User: The target is a DUF5606 domain-containing protein from Hydrotalea sp.

Target sequence: MEYRKLIAISGMSGLFELAGSKTDGAIVRSLDDNITKFVSSRVHHFSHIESIEIFTVRENVNLVEVFKAMDKSSEVIPSEKDPKAILNYFKKVYPEMDFDRVYASDMKKMVRWYGIIKQNDIAIELPELSDSEEVATEG

Starting minibinder sequence: QRYRNVIRQIYDLLEEYGPQIVNRPFLLNILRRYFRRRGYSRAEAEAEAEEVYDAALALYRRRRRARRQ

Predicted complex (target, then binder):
């Protein structure tokens, strides 16, 4: 499964794989329970994880950079239910984060999402557009 | 012509998922990253991303219209 397919859905916890689209929504697979279902875009807002940016004391960064920093760190991942531990964790792992604008609820989501990503062995990488004219060829 | 390969890649995403889910903000985000990586300023990357997006969407709409035959 590719990082690009990761979706967060308003009003629903966890992460989903975008499996397909219909006229009025998407077919998604929950990464928590592996259930595939249709979710209406008329009722729910879909957020592509690869498009999320995080406030820093300088320029904002893509969320993928925070996840990469978490991958490189030896700090123990805190419980998502412990906001003080989470804050202390990110102060060590990503100190450039703007803790005045990144709320506790945002950091809780990052911890939860990171756990799901690691449990599902999803490579933490942004896909890049190629300047090559090679199409996916068989040979 | 200009950015032909990148236009095709954006078009392929539109074909695979449709423009409701793979929408303008999502595609522009991808395109801005592409141009910034190539050394464009933020303003230049935004302008070029919009040009590529418009071209890809136009191609998608043209192909969809032809299929209604």
């Amino acid at each position: 499964m590719e990082y690009r397919k990761l979706i967060a859905i308003s009003g629903m916890s966890g992460l989903f794989e975008l499996a397909g689209s219909k006229t009025d929504g998407a077919i998604v697979r929950s990464l928590d329970d592996n259930i595939t279902k249709f979710v209406s875009s008329r009722v729910h807002h879909f957020s592509h994880i690869e498009s999320i940016e995080i406030f820093t004391v300088r320029e904002n960064v893509n969320l993928v950079e925070v996840f990469k920093a978490m991958d490189k760190s030896s700090e123990v991942i805190p419980s998502e239910k412990d906001p003080k531990a989470i804050l202390n964790y990110f102060k060590k792992v990503y100190p450039e984060m703007d803790f005045d604008r990144v709320y506790a609820s945002d950091m809780k989501k990052m911890v939860r999402w990171y756990g799901i990503i690691k449990q599902n062995d999803i490579a933490i990488e942004l896909p890049e557009l190629s300047d090559s004219e090679e199409v996916a060829t068989e040979g | 012509q200009r950015y032909r390969n990148v236009i095709r890649q954006i078009y392929d995403l539109l074909e695979e998922y449709g423009p409701q889910i793979v929408n303008r903000p999502f595609l522009l985000n991808i395109l801005r990253r592409y141009f910034r990586r190539r050394g464009y300023s933020r303003a230049e990357a935004e302008a070029e991303a919009e040009e590529v997006y418009d071209a890809a969407l136009a191609l998608y709409r043209r192909r969809r219209r032809a299929r209604r035959q």

Advisor: Every structure here is computed rather than measured, and each verdict on binding comes from a predicted interface score.

User: What does I21V/R33M do to the binder? Its loop residue Ile21 nestles against target Leu18, Gly25, Ala26 and Phe46, with a backbone hydrogen bond to His48. Its Arg33 forms a salt bridge with target Glu50 and touches Leu126.

Advisor: Predicted affinity falls, so the starting design remains the running best. The variant has no reliable placement on the target. Valine may underfill the nonpolar patch, and methionine cannot form a salt bridge, but either could be responsible.

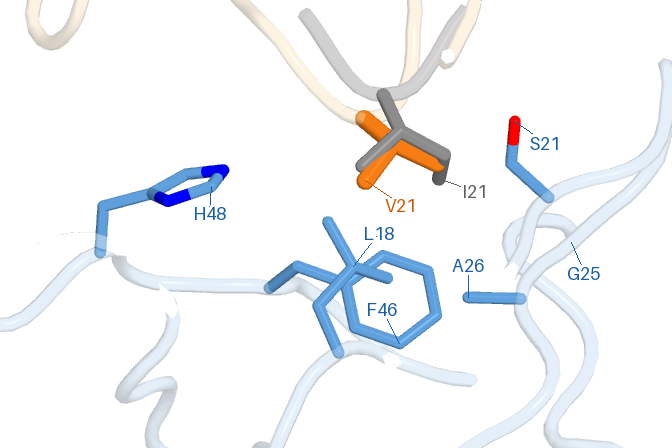
I21V beside target Leu18, Gly25, Ala26, Phe46 and His48, with the old side chain gray, the new one orange and target residues blue. These views use one predicted model apiece and draw its polar contacts as dashes; some don't hold up in repeat predictions, and the text doesn't count them.

User: What about I10L/R37Y? Binder Ile10 rests on target Leu129, while Arg37 pairs with target Glu128 and hydrogen-bonds to the Leu129 backbone.

Advisor: This variant is inferior by the score, and its binding mode is uncertain. Tyrosine removes a positive charge facing an acidic loop, while leucine branches differently from isoleucine and may fit less well.

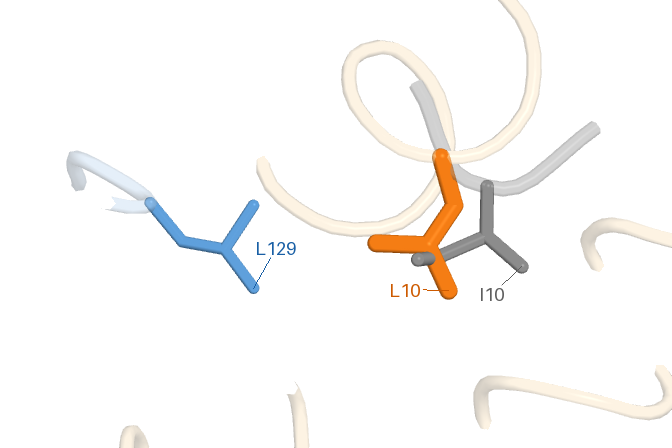
I10L next to target Leu129.

User: And Q9E/R37K? Besides changing Arg37, it replaces binder Gln9, which lies against target Leu129 and Ser130 and hydrogen-bonds to the Ser130 backbone.

Advisor: Predicted affinity is lower, with no dependable pose. Lysine keeps the charge, so I suspect the glutamate, which lacks glutamine's hydrogen-bond donor and brings negative charge toward target Glu128 and Asp131.

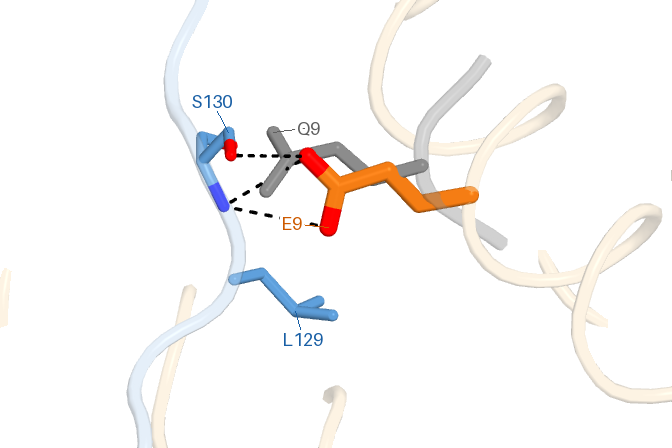
Q9E with target Leu129 and Ser130.

User: How does I30R/L31G fare? In the binder's second helix, Ile30 contacts target Glu50 and Leu129, and Leu31 only grazes Leu129.

Advisor: It is predicted to boost binding and becomes the running best. Arg30 keeps both contacts, adds target Pro127 and forms a salt bridge with Glu50. Binder Arg33 also gains a hydrogen bond to the Pro127 backbone. Arginine plausibly suits this mixed surface because its long stem can pack while its tip pairs with the acid. Gly31 still hardly meets the target, though it may share the credit.

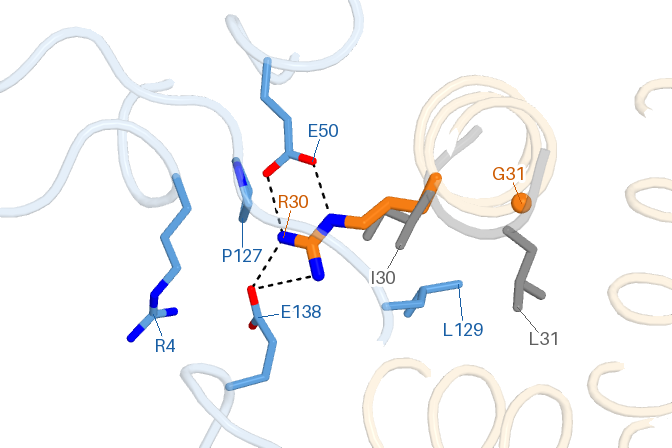
I30R/L31G near target Glu50, Pro127 and Leu129.

User: On that background, what about E16R/R37K? Binder Glu16 hydrogen-bonds through its backbone to target Ser21, and Arg37 packs and pairs with target Glu128.

Advisor: Predicted affinity is essentially unchanged, and the running best stands. Arg16 keeps the backbone bond, which needs no particular side chain, and Lys37 keeps the packing and salt bridge. Either basic residue seems workable at 37, adding to the suspicion about Q9E.

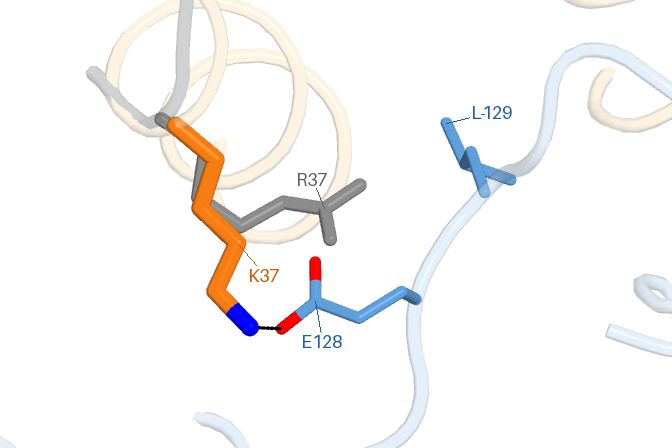
R37K beside target Glu128 and Leu129.

User: What happens with R8F/D12N? Neither Arg8 nor Asp12, in the binder's first helix, has a lasting target contact.

Advisor: The pair is predicted to be tolerated, with no real gain, and is not kept. Phe8 brushes target Ala136 and Glu138, and Asn12 brushes Val135. Such glancing contacts with the target's tail probably add little.

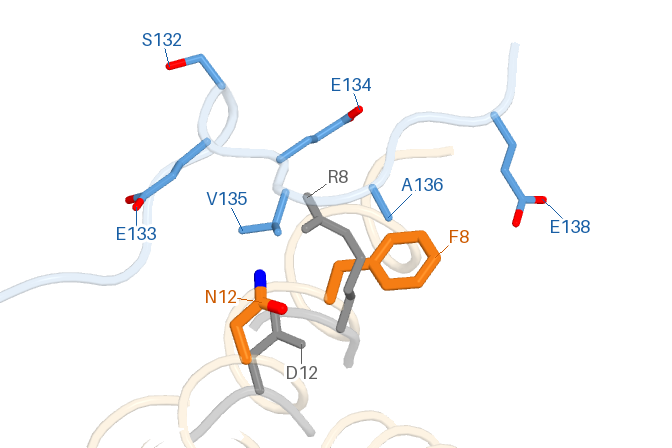
R8F/D12N near target Val135, Ala136 and Glu138.

User: And I21V/R30S? Binder Ile21 sits on the patch around target Leu18 and Phe46, and Arg30 spans target Glu50, Pro127 and Leu129.

Advisor: Predicted affinity falls sharply, and no trustworthy pose emerges. Serine has neither arginine's reach nor its charge, and valine trims the loop's nonpolar contact, so two anchors probably weaken together.

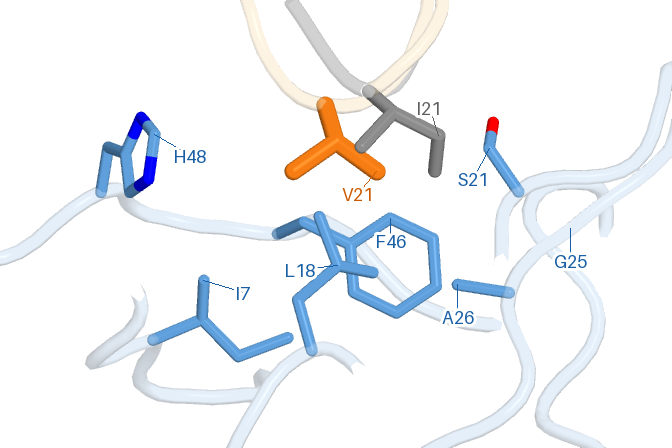
I21V among target Leu18, Gly25, Ala26, Phe46 and His48.

User: What about V6A/R38K? Binder Val6 barely reaches target Leu129, and Arg38 forms a salt bridge with target Asp131.

Advisor: This variant is superior by the score and takes over as the running best. Ala6 has no steady contact, and Lys38 preserves the bridge. Nearby, binder Gln9 gains packing on target Ser130, and Arg37 gains a bridge to Asp131. The smaller side chains may let this target loop settle closer, though their contributions cannot be separated.

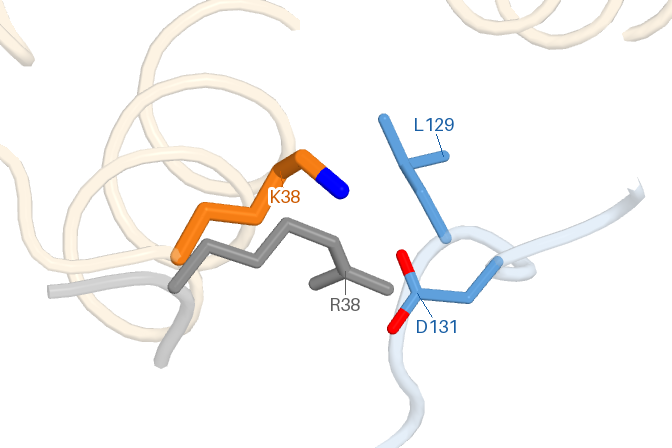
R38K with target Leu129 and Asp131.

User: How about N5R/Q9L? Binder Asn5 and Gln9 both hydrogen-bond to the backbone of target Ser130, and Gln9 also lies against Leu129 and Ser130.

Advisor: These mutations are predicted to diminish binding greatly. Arg5 finds a salt bridge with target Asp131, but Leu9 makes no stable contact. Binder Ile10 loses target Leu129, Arg30 loses Pro127, and Arg37 loses Asp131. The two amides probably pin the target loop by its backbone, a job that one new charge pair cannot replace.

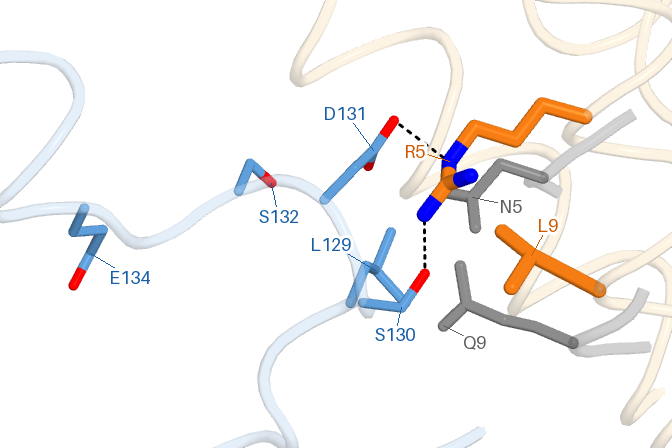
N5R/Q9L near target Leu129, Ser130 and Asp131.

User: What does N5Q/R30K do? Binder Asn5 bonds to the target's Ser130 backbone, and Arg30 combines its Glu50 bridge with packing on Glu50, Pro127 and Leu129.

Advisor: Predicted affinity is much lower. Gln5 touches target Glu133 instead of bonding to Ser130. Lys30 keeps the bridge and hydrogen-bonds to the Pro127 backbone, but loses the packing. Elsewhere, some contacts form and others break. Chemically similar swaps may fall short here because asparagine's length and arginine's broad, flat tip matter.

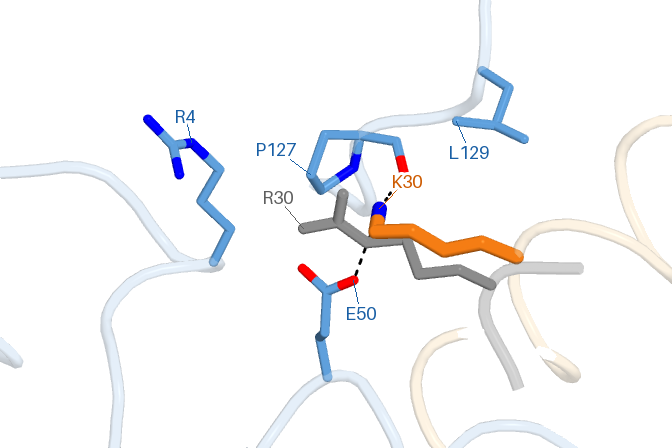
R30K beside target Glu50, Pro127 and Leu129.

User: And F26L/R37Q? Binder Phe26 leans on target His48 and Glu50. Arg37 bridges to target Glu128 and Asp131 and bonds to the Leu129 backbone.

Advisor: Predicted affinity drops. Leu26 retains both partners, whereas Gln37 only skims Glu128, and binder Asn5 loses its bond to target Ser130. Removing a positive charge between two acids is the likelier cause, although losing the aromatic ring could contribute.

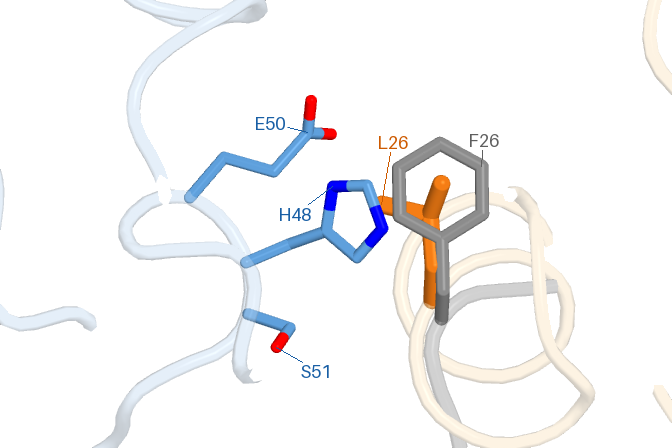
F26L against target His48, Glu50 and Ser51.

User: What about N29H/R42Q? Binder Asn29 touches target Ser51, and Arg42, in the third helix, packs and pairs with target Glu59.

Advisor: The combination is predicted to be damaging. His29 does gain contacts, hydrogen-bonding to target Glu50 and packing against Glu50, Ser51 and Leu126. However, Gln42 lets go of Glu59, and binder Arg33 and Arg36 lose their bridges to Glu50 and Glu59, respectively. The lost charge pairs apparently outweigh what histidine adds.

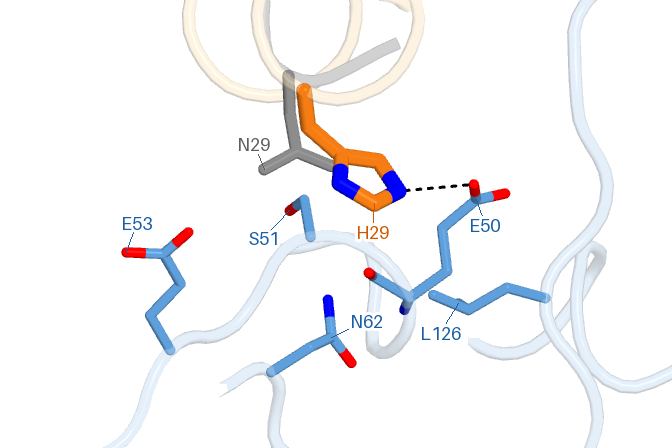
N29H near target Glu50, Ser51 and Leu126.

User: How does R2Y/R30V fare? Binder Arg2 has no steady partner, while Arg30 engages target Glu50, Pro127 and Leu129.

Advisor: It is far inferior by the score, and the binder cannot be placed with confidence. Position 30 is the stronger suspect, since valine is short and cannot pair with Glu50.

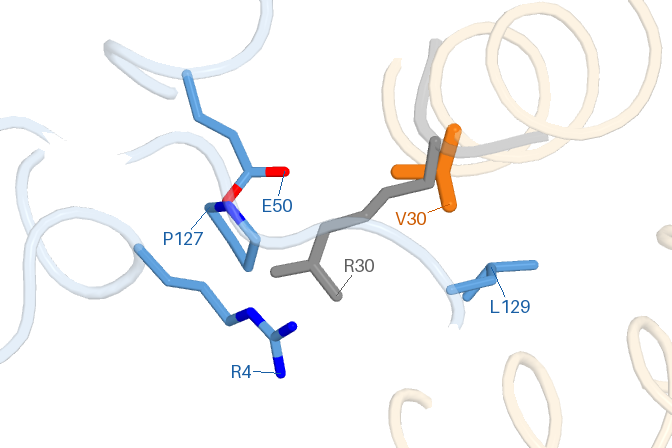
R30V with target Glu50, Pro127 and Leu129.

User: And I21F/R36K? Binder Ile21 contacts target Leu18, Gly25, Ala26 and Phe46, and Arg36 forms a salt bridge with target Glu59.

Advisor: Predicted affinity falls steeply, leaving no convincing pose. Lysine conserves the charge, so the ring may simply be too bulky for the patch. Together with the valine variants, this hints at a close fit for isoleucine, though position 21 never changes alone.

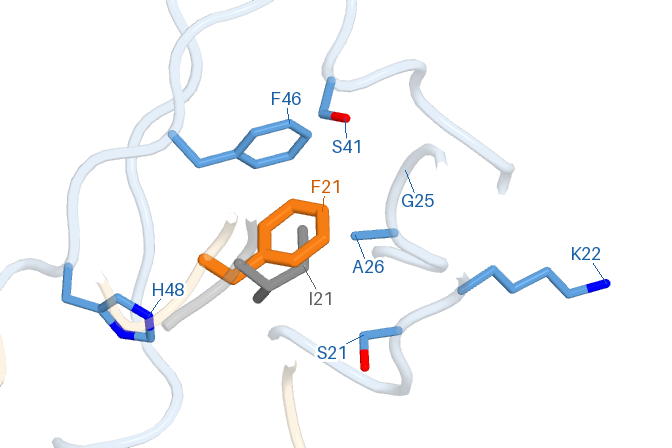
I21F beside target Gly25, Ala26, Phe46 and His48.

User: What about R30I/G31L, which restores two starting residues? Binder Arg30 holds target Glu50, Pro127 and Leu129, while Gly31 scarcely touches Leu129.

Advisor: The reversal is predicted to diminish binding substantially, and the pose becomes uncertain. Isoleucine can pack but cannot form the Glu50 bridge, which fits the earlier gain from the opposite pair of mutations.

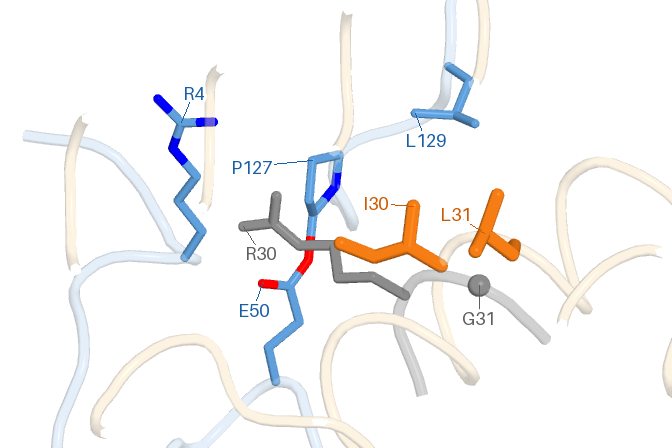
R30I/G31L near target Glu50, Pro127 and Leu129.

User: What happens with V22A/Y40F? Both lie in binder loops, where Val22 grazes target His48 and Tyr40 has no persistent target contact.

Advisor: Predicted affinity rises markedly, making this the running best. Neither new residue has a steady target contact, but binder Tyr17 gains a hydrogen bond to target Arg4, and binder Arg33 gains a bridge to Glu128. The loops may position the helices better, though the contacts do not really explain so large a gain.

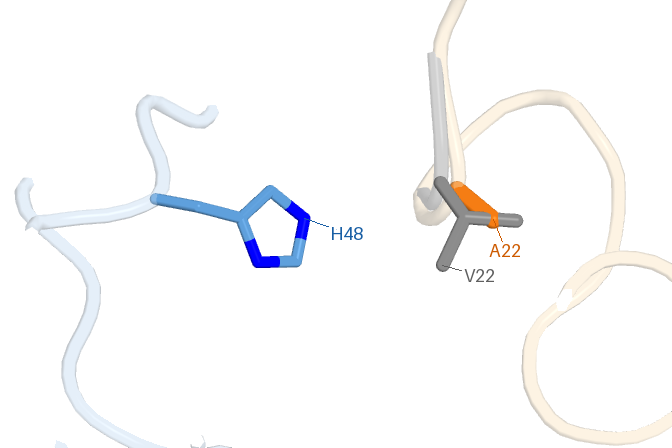
V22A next to target His48.

User: And R8Y/I10W? Binder Arg8 has no regular contact with the target, and Ile10 rests on target Leu129.

Advisor: This is predicted to be severely damaging. The binder shifts, and neither aromatic residue holds a contact. Binder Asn5 and Gln9 lose their bonds to the target's Ser130 backbone, and Arg30 ends up near the like-charged target Arg4. Since an aromatic at 8 appears tolerated in R8F/D12N, tryptophan's bulk is the likelier problem.

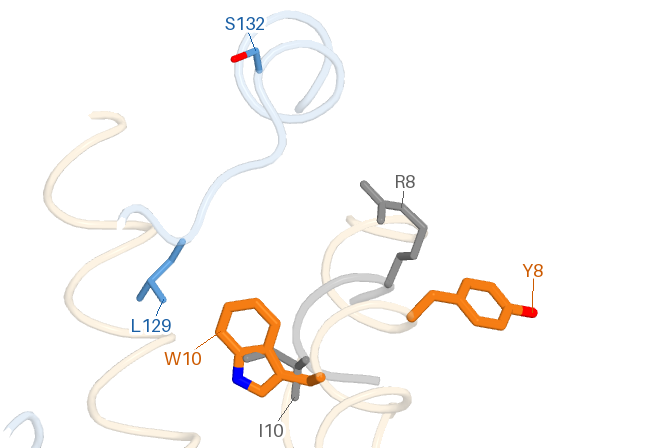
R8Y/I10W near target Leu129 and Ser132.

User: How about R30I/E44A? Binder Arg30 bridges to target Glu50 and packs on Pro127 and Leu129, while Glu44, in the third helix, has no stable target contact.

Advisor: Predicted affinity is far lower, with no reliable pose. Gly31 stays this time, suggesting that glycine alone does not account for the gain from I30R/L31G. An effect of Ala44 remains possible, but every variant that replaces Arg30 fares much worse.

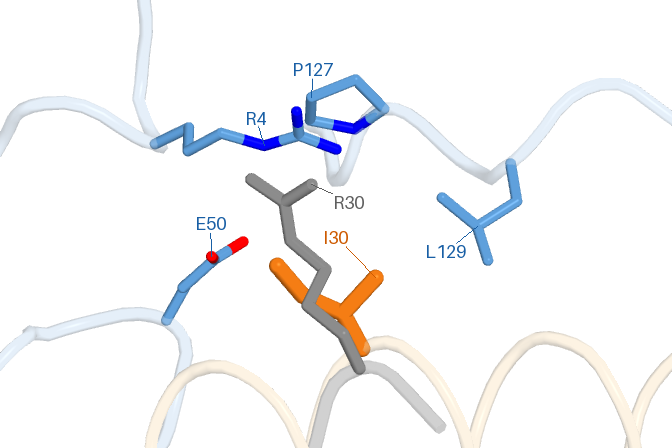
R30I beside target Glu50, Pro127 and Leu129.

User: Which design is best overall, and what does this target want?

Advisor: The best carries I30R/L31G, V6A/R38K and V22A/Y40F. Its predicted affinity is far higher than the starting design's, and its interface is modelled with confidence.

Final sequence: QRYRNAIRQIYDLLEEYGPQIANRPFLLNRGRRYFRRKGFSRAEAEAEAEEVYDAALALYRRRRRARRQ

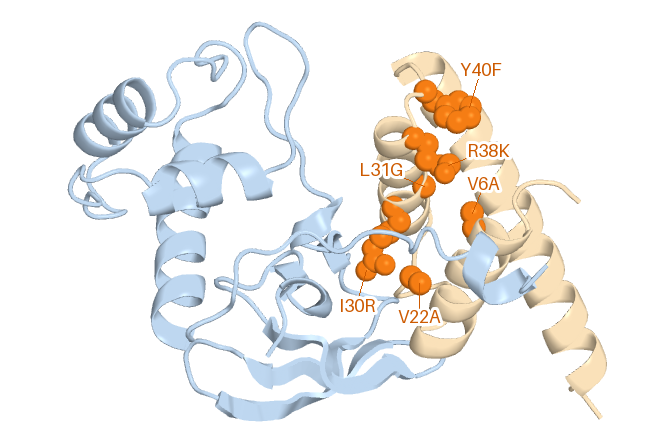
The final complex, with the target pale blue, the binder pale orange and side chains that differ from the start as orange spheres.

The predictions favor a basic second helix facing the target's acids. Binder Arg30 has the strongest support, pairing with target Glu50 while packing on Pro127 and Leu129. Binder Arg33 bridges to Glu50 and Glu128, Arg36 to Glu59, and Lys38 to Asp131. Position 37 seems to accept arginine or lysine.

They also favor short-to-medium amides on the first helix, Asn5 and Gln9, to hold the target's Ser130 backbone, with binder Ile10 and Tyr34 against target Leu129. On the other side, binder Ile21 fits the patch of target Leu18, Gly25, Ala26 and Phe46, flanked by binder Tyr17 and Phe26. Small residues at binder positions 6, 22 and 31, and phenylalanine at 40, accompany the gains with little direct contact.

Because the mutations come in pairs, individual roles remain inferences. With that caution, the predictions argue against replacing the binder's Arg30, even with lysine, resizing Ile21, enlarging Ile10, altering the amides at 5 and 9, or neutralizing the basic residues that face the target's acids.